Student: A methionine with tyrosines for neighbours marks this site on a Sel1 repeat family protein from Pseudomonadota.

The target is: MTTEENADMTSRLLTAAVAALLSGMACAAPDAAQDADKAAYDKALSAYSCVDYDRAFRLFSEAAKTGYSQSEYMLGVMLSAGQGHEEDDKAAFDWFMRSARQGLADAQYALGDMYQKGEGVAKDDSQALFWFELAFRGGYKLAKDNVEAIMPHLNADQLEQVQKRLADWLAQPGR

The starting minibinder is: MEEIREELKELKDILARLLFLYFILREMRDELDRAEEEDGNPEEKEAIEEIKEAIEEALEAIDDAISRLQKIEEILEEAQ

Here is the predicted structure of the unmutated complex.
Amino acid sequence: MTTEENADMTSRLLTAAVAALLSGMACAAPDAAQDADKAAYDKALSAYSCVDYDRAFRLFSEAAKTGYSQSEYMLGVMLSAGQGHEEDDKAAFDWFMRSARQGLADAQYALGDMYQKGEGVAKDDSQALFWFELAFRGGYKLAKDNVEAIMPHLNADQLEQVQKRLADWLAQPGR
Amino acid sequence: MEEIREELKELKDILARLLFLYFILREMRDELDRAEEEDGNPEEKEAIEEIKEAIEEALEAIDDAISRLQKIEEILEEAQ
């Protein structure tokens, strides 16, 4: 197989992947959706991609009612940024918490950030470290810098308590 | 001032859209990981690996942009 043939195949596959991403960002309905939660989420994503924030907010609100963690996360993002609804950090915190308890690393990162800044919840660096650590373990690499920035603000007892909470959390079934 | 508040609002919107893109690319990578594990086609696996590598590079770039913009956000919030 020649280098030119590999480059051509790679270009076609990258184009298809970008097209698929853009299709999810365009106002096109998914045809192959097999899960009602996923279908509702994809519909809301399409509205968000079109910058139709009013419609996206309504659709994510409906999709989040079933407990679909990706919809809960996106609703939290929209509330925190004031997209399609007035900025509401308390509501964003609640939706992020629901999503984070289901193990979504992106929501766990968002909780860490909110606890670190005291947005929607009282500032608490121990809680921030806990959620940033979970997010990092779940593949959210951005959280590494946040973990390193917070650790110097905590004493040895606080760090030990956070590590104990992490161990307990990770020992639970389904986590 | 009002000008700083408007700049902060715009920055929050940009950050939300970058987080959205970051989130979507991570989902795409996870889907490709599942496809690679289930399929035995060597040519398809090679193509999937190349796409995954490009996604990882994009994630790293977006991650850097988010981190830098979050530092700007902190500065603007303190200036308020």
């Amino acid at each position: 197989m020649t280098t030119e043939e590999n480059a051509d195949m790679t270009s076609r596959l990258l184009t298809a992947a970008v097209a698929a991403l853009l299709s999810g960002m365009a106002c096109a309905a998914p045809d192959a959706a097999q899960d009602a939660d996923k279908a509702a989420y994809d519909k809301a994503l399409s509205a968000y991609s079109c910058v139709d924030y009013d419609r996206a907010f309504r659709l994510f609100s409906e999709a989040a009612k079933t407990g679909y963690s990706q919809s809960e996360y996106m609703l939290g993002v929209m509330l925190s940024a004031g997209q399609g609804h007035e900025e509401d950090d308390k509501a964003a915190f609640d939706w992020f918490m629901r999503s984070a308890r289901q193990g979504l690393a992106d929501a766990q990162y968002a909780l860490g950030d909110m606890y670190q800044k005291g947005e929607g919840v009282a500032k608490d660096d121990s809680q921030a470290l806990f959620w940033f650590e979970l997010a990092f373990r779940g593949g959210y690499k951005l959280a590494k810098d946040n973990v390193e920035a917070i650790m110097p603000h905590l004493n040895a007892d606080q760090l030990e308590q956070v590590q104990k909470r992490l161990a307990d959390w990770l020992a639970q079934p389904g986590r | 001032m009002e000008e700083i508040r408007e700049e902060l609002k715009e920055l929050k919107d940009i950050l939300a859209r970058l987080l959205f893109l970051y989130f979507i690319l991570r989902e795409m990578r996870d889907e490709l990981d599942r496809a690679e594990e289930e399929d035995g086609n060597p040519e398809e696996k090679e193509a999937i690996e190349e796409i995954k590598e490009a996604i990882e590079e994009a994630l790293e770039a977006i991650d850097d942009a988010i981190s830098r913009l979050q530092k700007i956000e902190e500065i603007l919030e303190e200036a308020q």

What evidence do we have?

Tutor: Every structure and outcome here is computed, and none comes from a binding measurement.

Student: The opening round is E27D. On the binder's first helix, E27 hydrogen-bonds to target Y41 and rests against it.

Tutor: It ranks far lower, and the model cannot place the binder reliably. Aspartate keeps the charge but may be too short to reach.

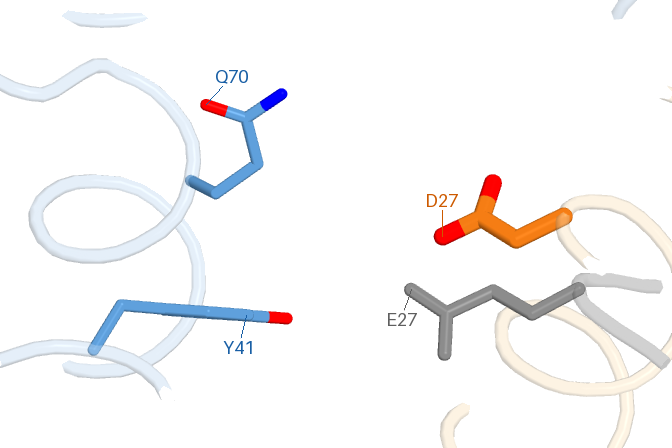
E27D near target Y41 and Q70, with the old side chain gray, the new one orange and target residues blue. The close-ups each come from a single predicted structure, whose polar contacts are dashed; the description keeps to bonds found in a majority of the models.

Student: What about F20K? Binder F20 lies against target L45, Y48 and M74.

Tutor: The modelled interaction gets much weaker, with no dependable pose. Burying a charge in that hydrophobic patch is probably costly.

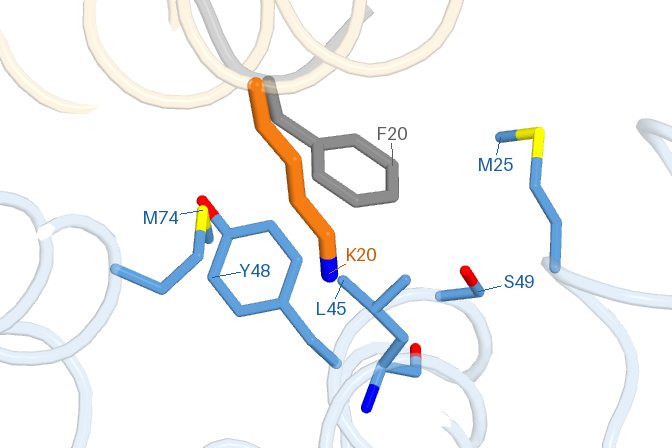
F20K laid onto the earlier pose, with target L45, Y48 and M74.

Student: D13E lengthens a first-helix residue that hydrogen-bonds to target Y53 and Q83.

Tutor: That ranks lower. Both bonds survive and packing against Y53 is added, so the contacts don't explain the drop.

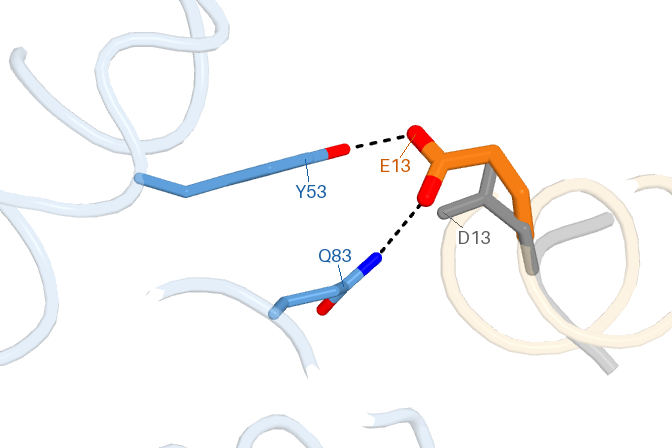
D13E beside target Y53 and Q83.

Student: And E73Q, on the second helix? The glutamate forms a salt bridge with target K117.

Tutor: The ranking hardly moves, so the start remains the current lead. Glutamine makes no lasting contact, suggesting the bridge is dispensable.

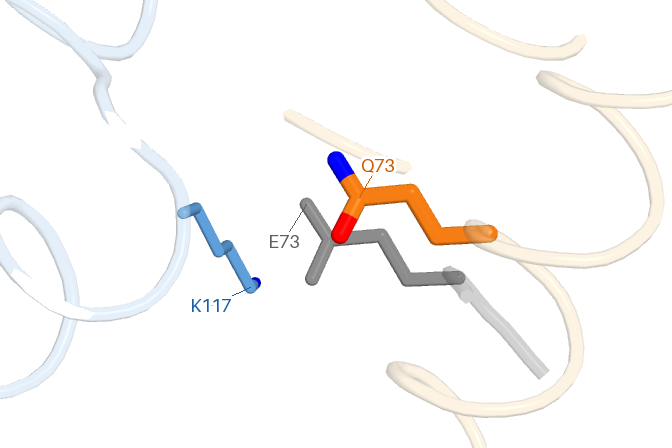
E73Q beside target K117.

Student: Next door, I72R changes a residue with no steady hold on the target.

Tutor: It ranks higher and becomes the current lead. Arginine finds no partner on the target either, leaving the gain unexplained.

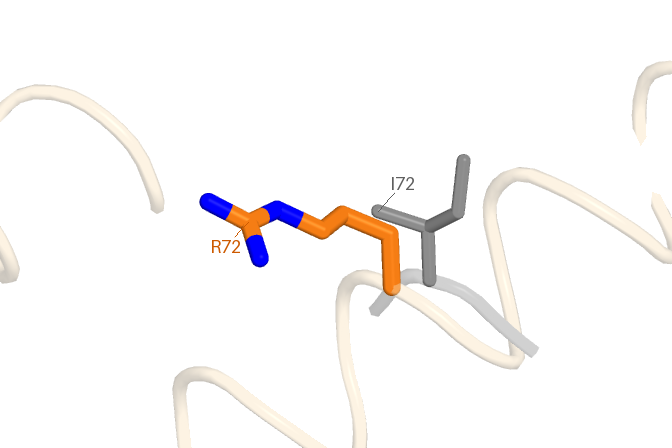
I72R, with no target residue close enough to draw.

Student: Does A35E matter? That first-helix alanine also lacks a regular target contact.

Tutor: The design ranks about level, and A35 stays. The glutamate doesn't engage the target either.

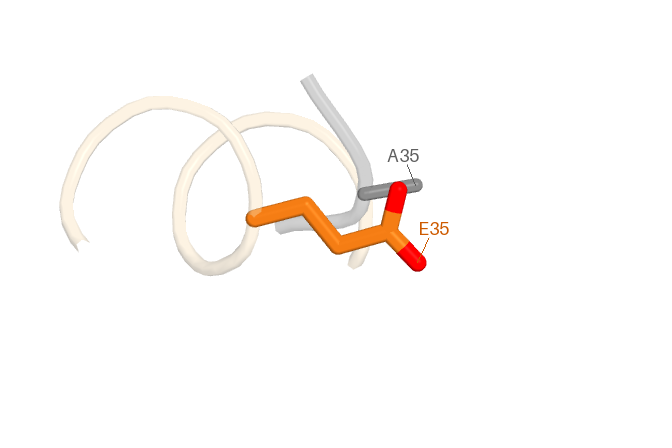
A35E, with no target residue in drawing range.

Student: This round pairs L19M with E56Q. Binder L19 grazes target Y73 and Y140, while E56, on the second helix, forms a salt bridge with target K141.

Tutor: Together they leave the ranking much the same, and neither is kept. Methionine brushes target Y73 and V77, and the bridge disappears. Their separate effects are unknown.

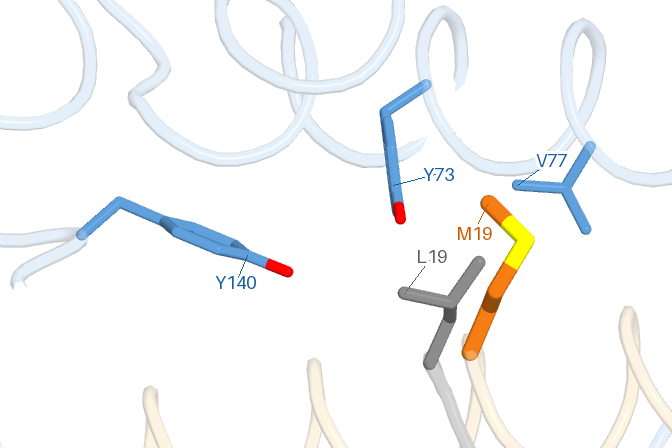
L19M among target Y73, V77 and Y140.

Student: What of L21R? This first-helix leucine has no persistent target partner.

Tutor: Predicted binding is about unchanged, so leucine stays. Arginine has no partner either, although binder R26 now leans on target Y140.

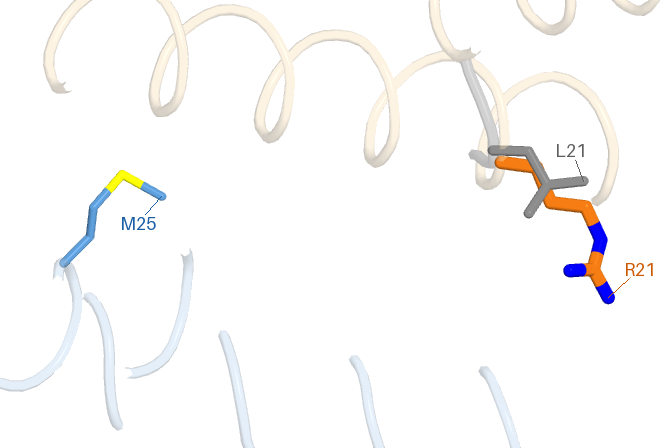
L21R near target M25.

Student: F20V returns to the ring that meets target L45, Y48 and M74.

Tutor: The modelled interaction gets stronger, and F20V joins I72R in the current lead. Valine keeps Y48 and M74 but gives up L45. Elsewhere, binder R26 settles against target Y140 and binder E73 loses its salt bridge. Taken with the lysine result, this suggests the patch prefers a nonpolar side chain, with a compact one fitting more easily.

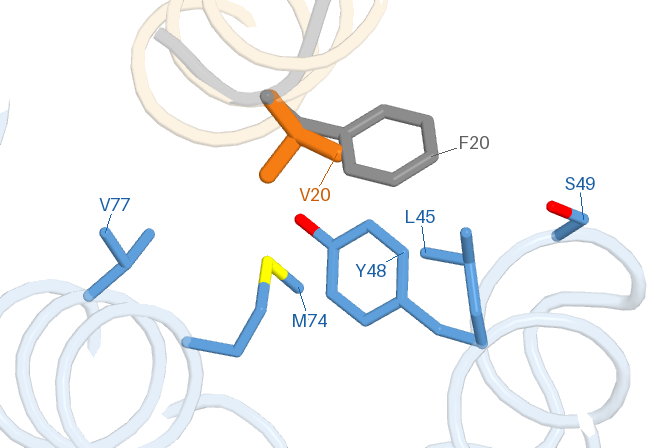
F20V with target L45, Y48 and M74.

Student: A helical turn away, A16G removes a methyl group that lightly touches target Y48, V77, A81 and Q83.

Tutor: It ranks alongside the current lead and isn't adopted. Glycine keeps the same faint contacts, so the methyl may contribute little.

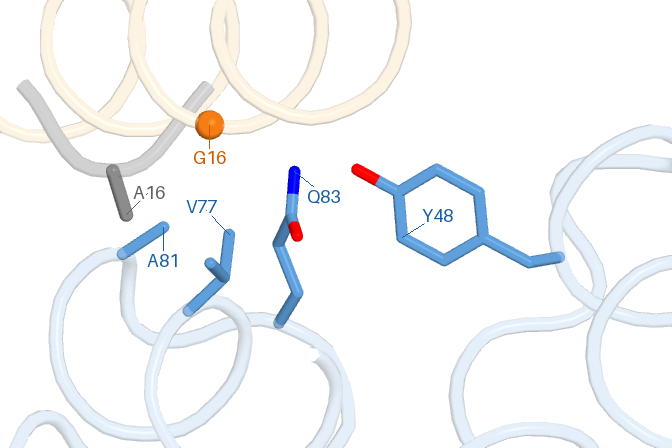
A16G among target Y48, V77, A81 and Q83.

Student: How does R17A fare? The binder's arginine hydrogen-bonds to target Y53.

Tutor: By the model, it is less likely to bind. The pose shifts, alanine meets target V18, and binder D13 also loses its hold on Y53. The long arginine may help keep this stretch of helix aligned.

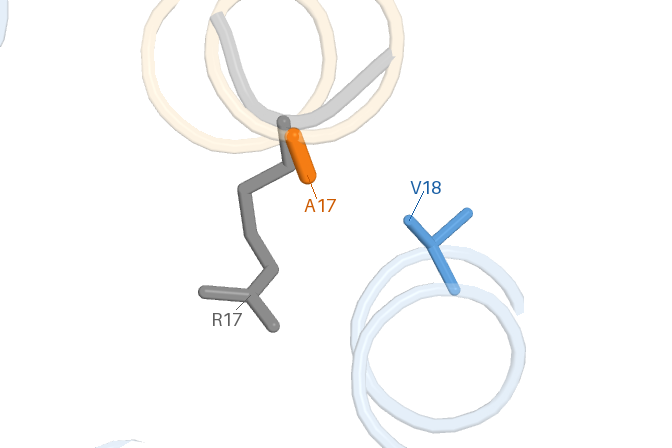
R17A near target V18, with the old binder laid onto the new pose.

Student: I51L alters a second-helix residue that skims target L13 and L14.

Tutor: There is no real change in rank, and I51 stays. Leucine loses those glancing contacts, which probably count for little.

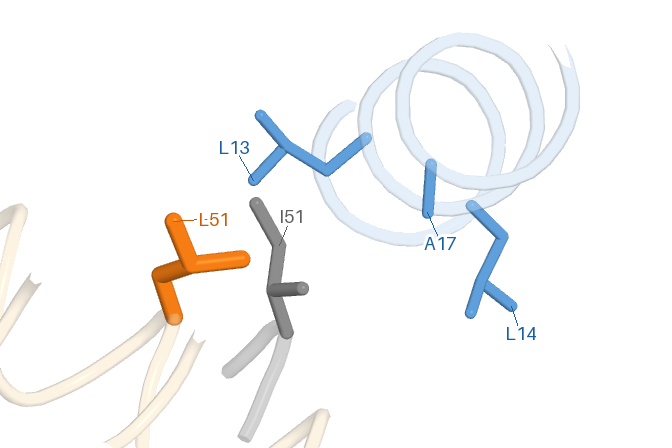
I51L near target L13, L14 and A17.

Student: And D13Q? In the current lead, the aspartate hydrogen-bonds to target Y53 and Q83 and sits against the tyrosine.

Tutor: It ranks about the same and isn't carried forward. Glutamine keeps the Q83 bond and trades Y53 for the backbone of target A81, while the second helix gains contacts. A negative charge seems unnecessary here.

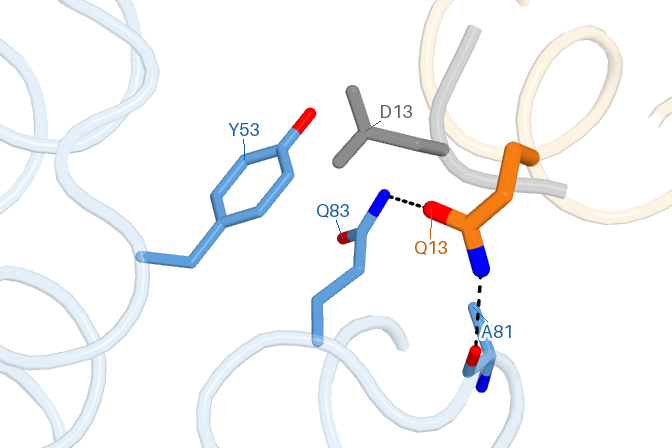
D13Q with target Y53, A81 and Q83.

Student: D13F replaces that same partner of target Y53 and Q83 with an aromatic ring.

Tutor: The modelled interaction weakens. Phenylalanine lies against target Y53, G82 and Q83, but its ring cannot supply the hydrogen bonds. Those bonds probably help, though glutamate's result suggests they aren't sufficient.

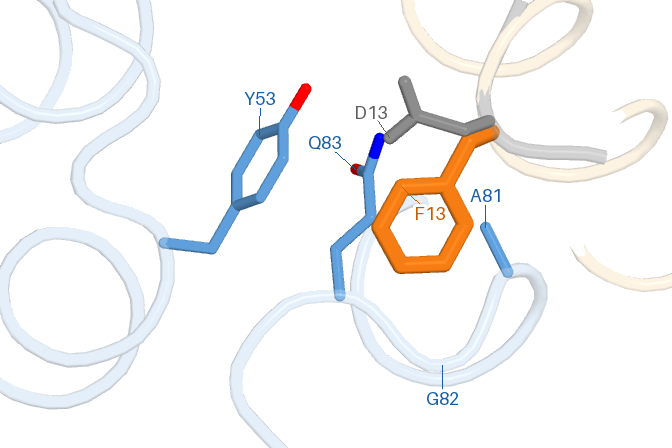
D13F with target Y53, G82 and Q83.

Student: What does E56A do? By now, binder E56 only brushes target K141.

Tutor: The rank holds steady, and E56 is retained. Alanine makes no lasting contact, so this position looks peripheral.

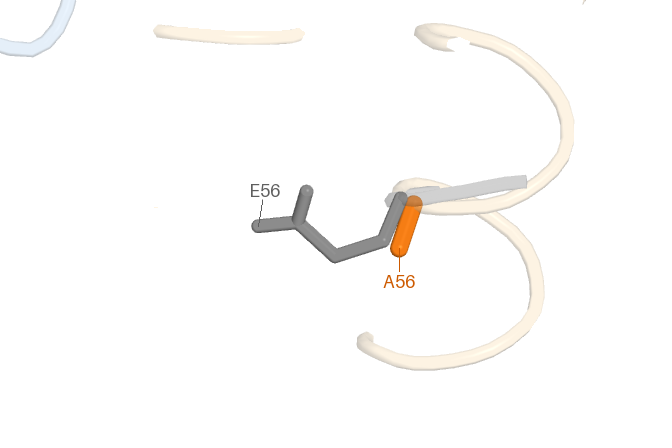
E56A, with the old binder laid onto the new pose and no target residue near enough to draw.

Student: Take R26V, on the first helix. The arginine forms a salt bridge with target D106, packs against it and Y140, and hydrogen-bonds to the backbone of G139.

Tutor: This mutation ranks lower. Valine keeps none of those contacts, presumably because it lacks the reach, charge and hydrogen-bond donors.

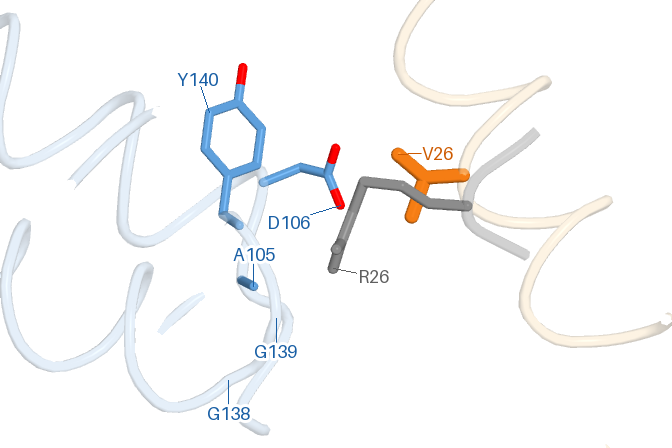
R26V with target D106, G139 and Y140.

Student: M1N comes together with L19I. Binder M1, at the chain's tip, has no stable target contact, and L19 just grazes target Y73.

Tutor: The pair ranks higher and is kept. Asparagine stays unengaged, while isoleucine brushes target Y73 and V77. The pose shifts, with binder E27 gaining a hydrogen bond to target Q70 and binder M28 leaving target L21. The helix may sit better, but neither mutation can be credited alone.

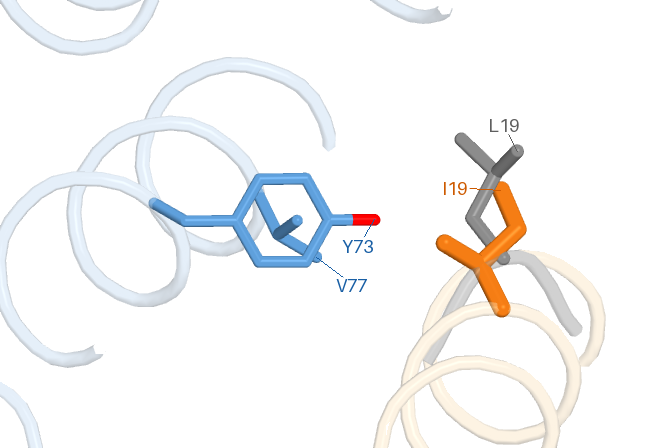
L19I beside target Y73 and V77.

Student: Which design comes out best overall?

Tutor: The one carrying M1N, L19I, F20V and I72R. It ranks far above the start, and its interface is predicted with confidence.

Its sequence is: NEEIREELKELKDILARLIVLYFILREMRDELDRAEEEDGNPEEKEAIEEIKEAIEEALEAIDDAISRLQKREEILEEAQ

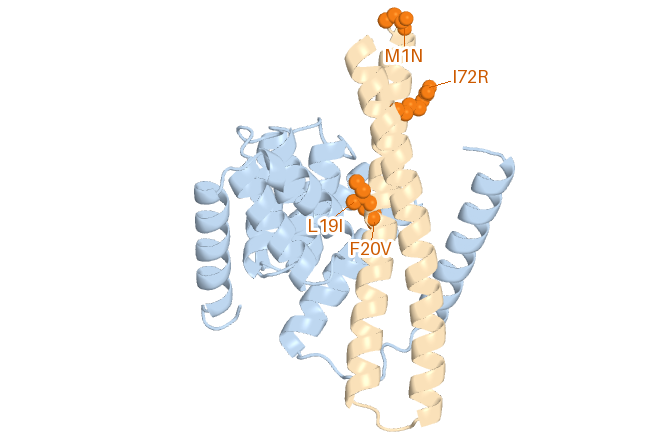
The final complex, with the target pale blue, the binder pale orange and side chains that differ from the start as orange spheres.

Student: So what does this target want from a binder?

Tutor: The predictions favor an interface carried by the first helix, with a nonpolar centre. Compact V20 meets target Y48 and M74. Around it, binder F23 lies against target Q70, Y73, M74, L104 and D106, binder Y22 against target Y140 and L142, and binder I24 against target L45, though no mutation tests these neighbours.

Polar side chains flank that centre. On one side, the model favors binder R17 reaching target Y48 and Y53, and aspartate or glutamine at binder position 13 bonding to target Q83. Binder K12, also untested, pairs with target E87. On the other side, it favors binder R26 for target D106, G139 and Y140, and a full-length glutamate at binder position 27 for target Y41 or Q70. The second helix's salt bridges appear optional.

The predictions argue against lysine at binder position 20, glutamate or phenylalanine at 13, and trading R17, R26 or E27 for short side chains.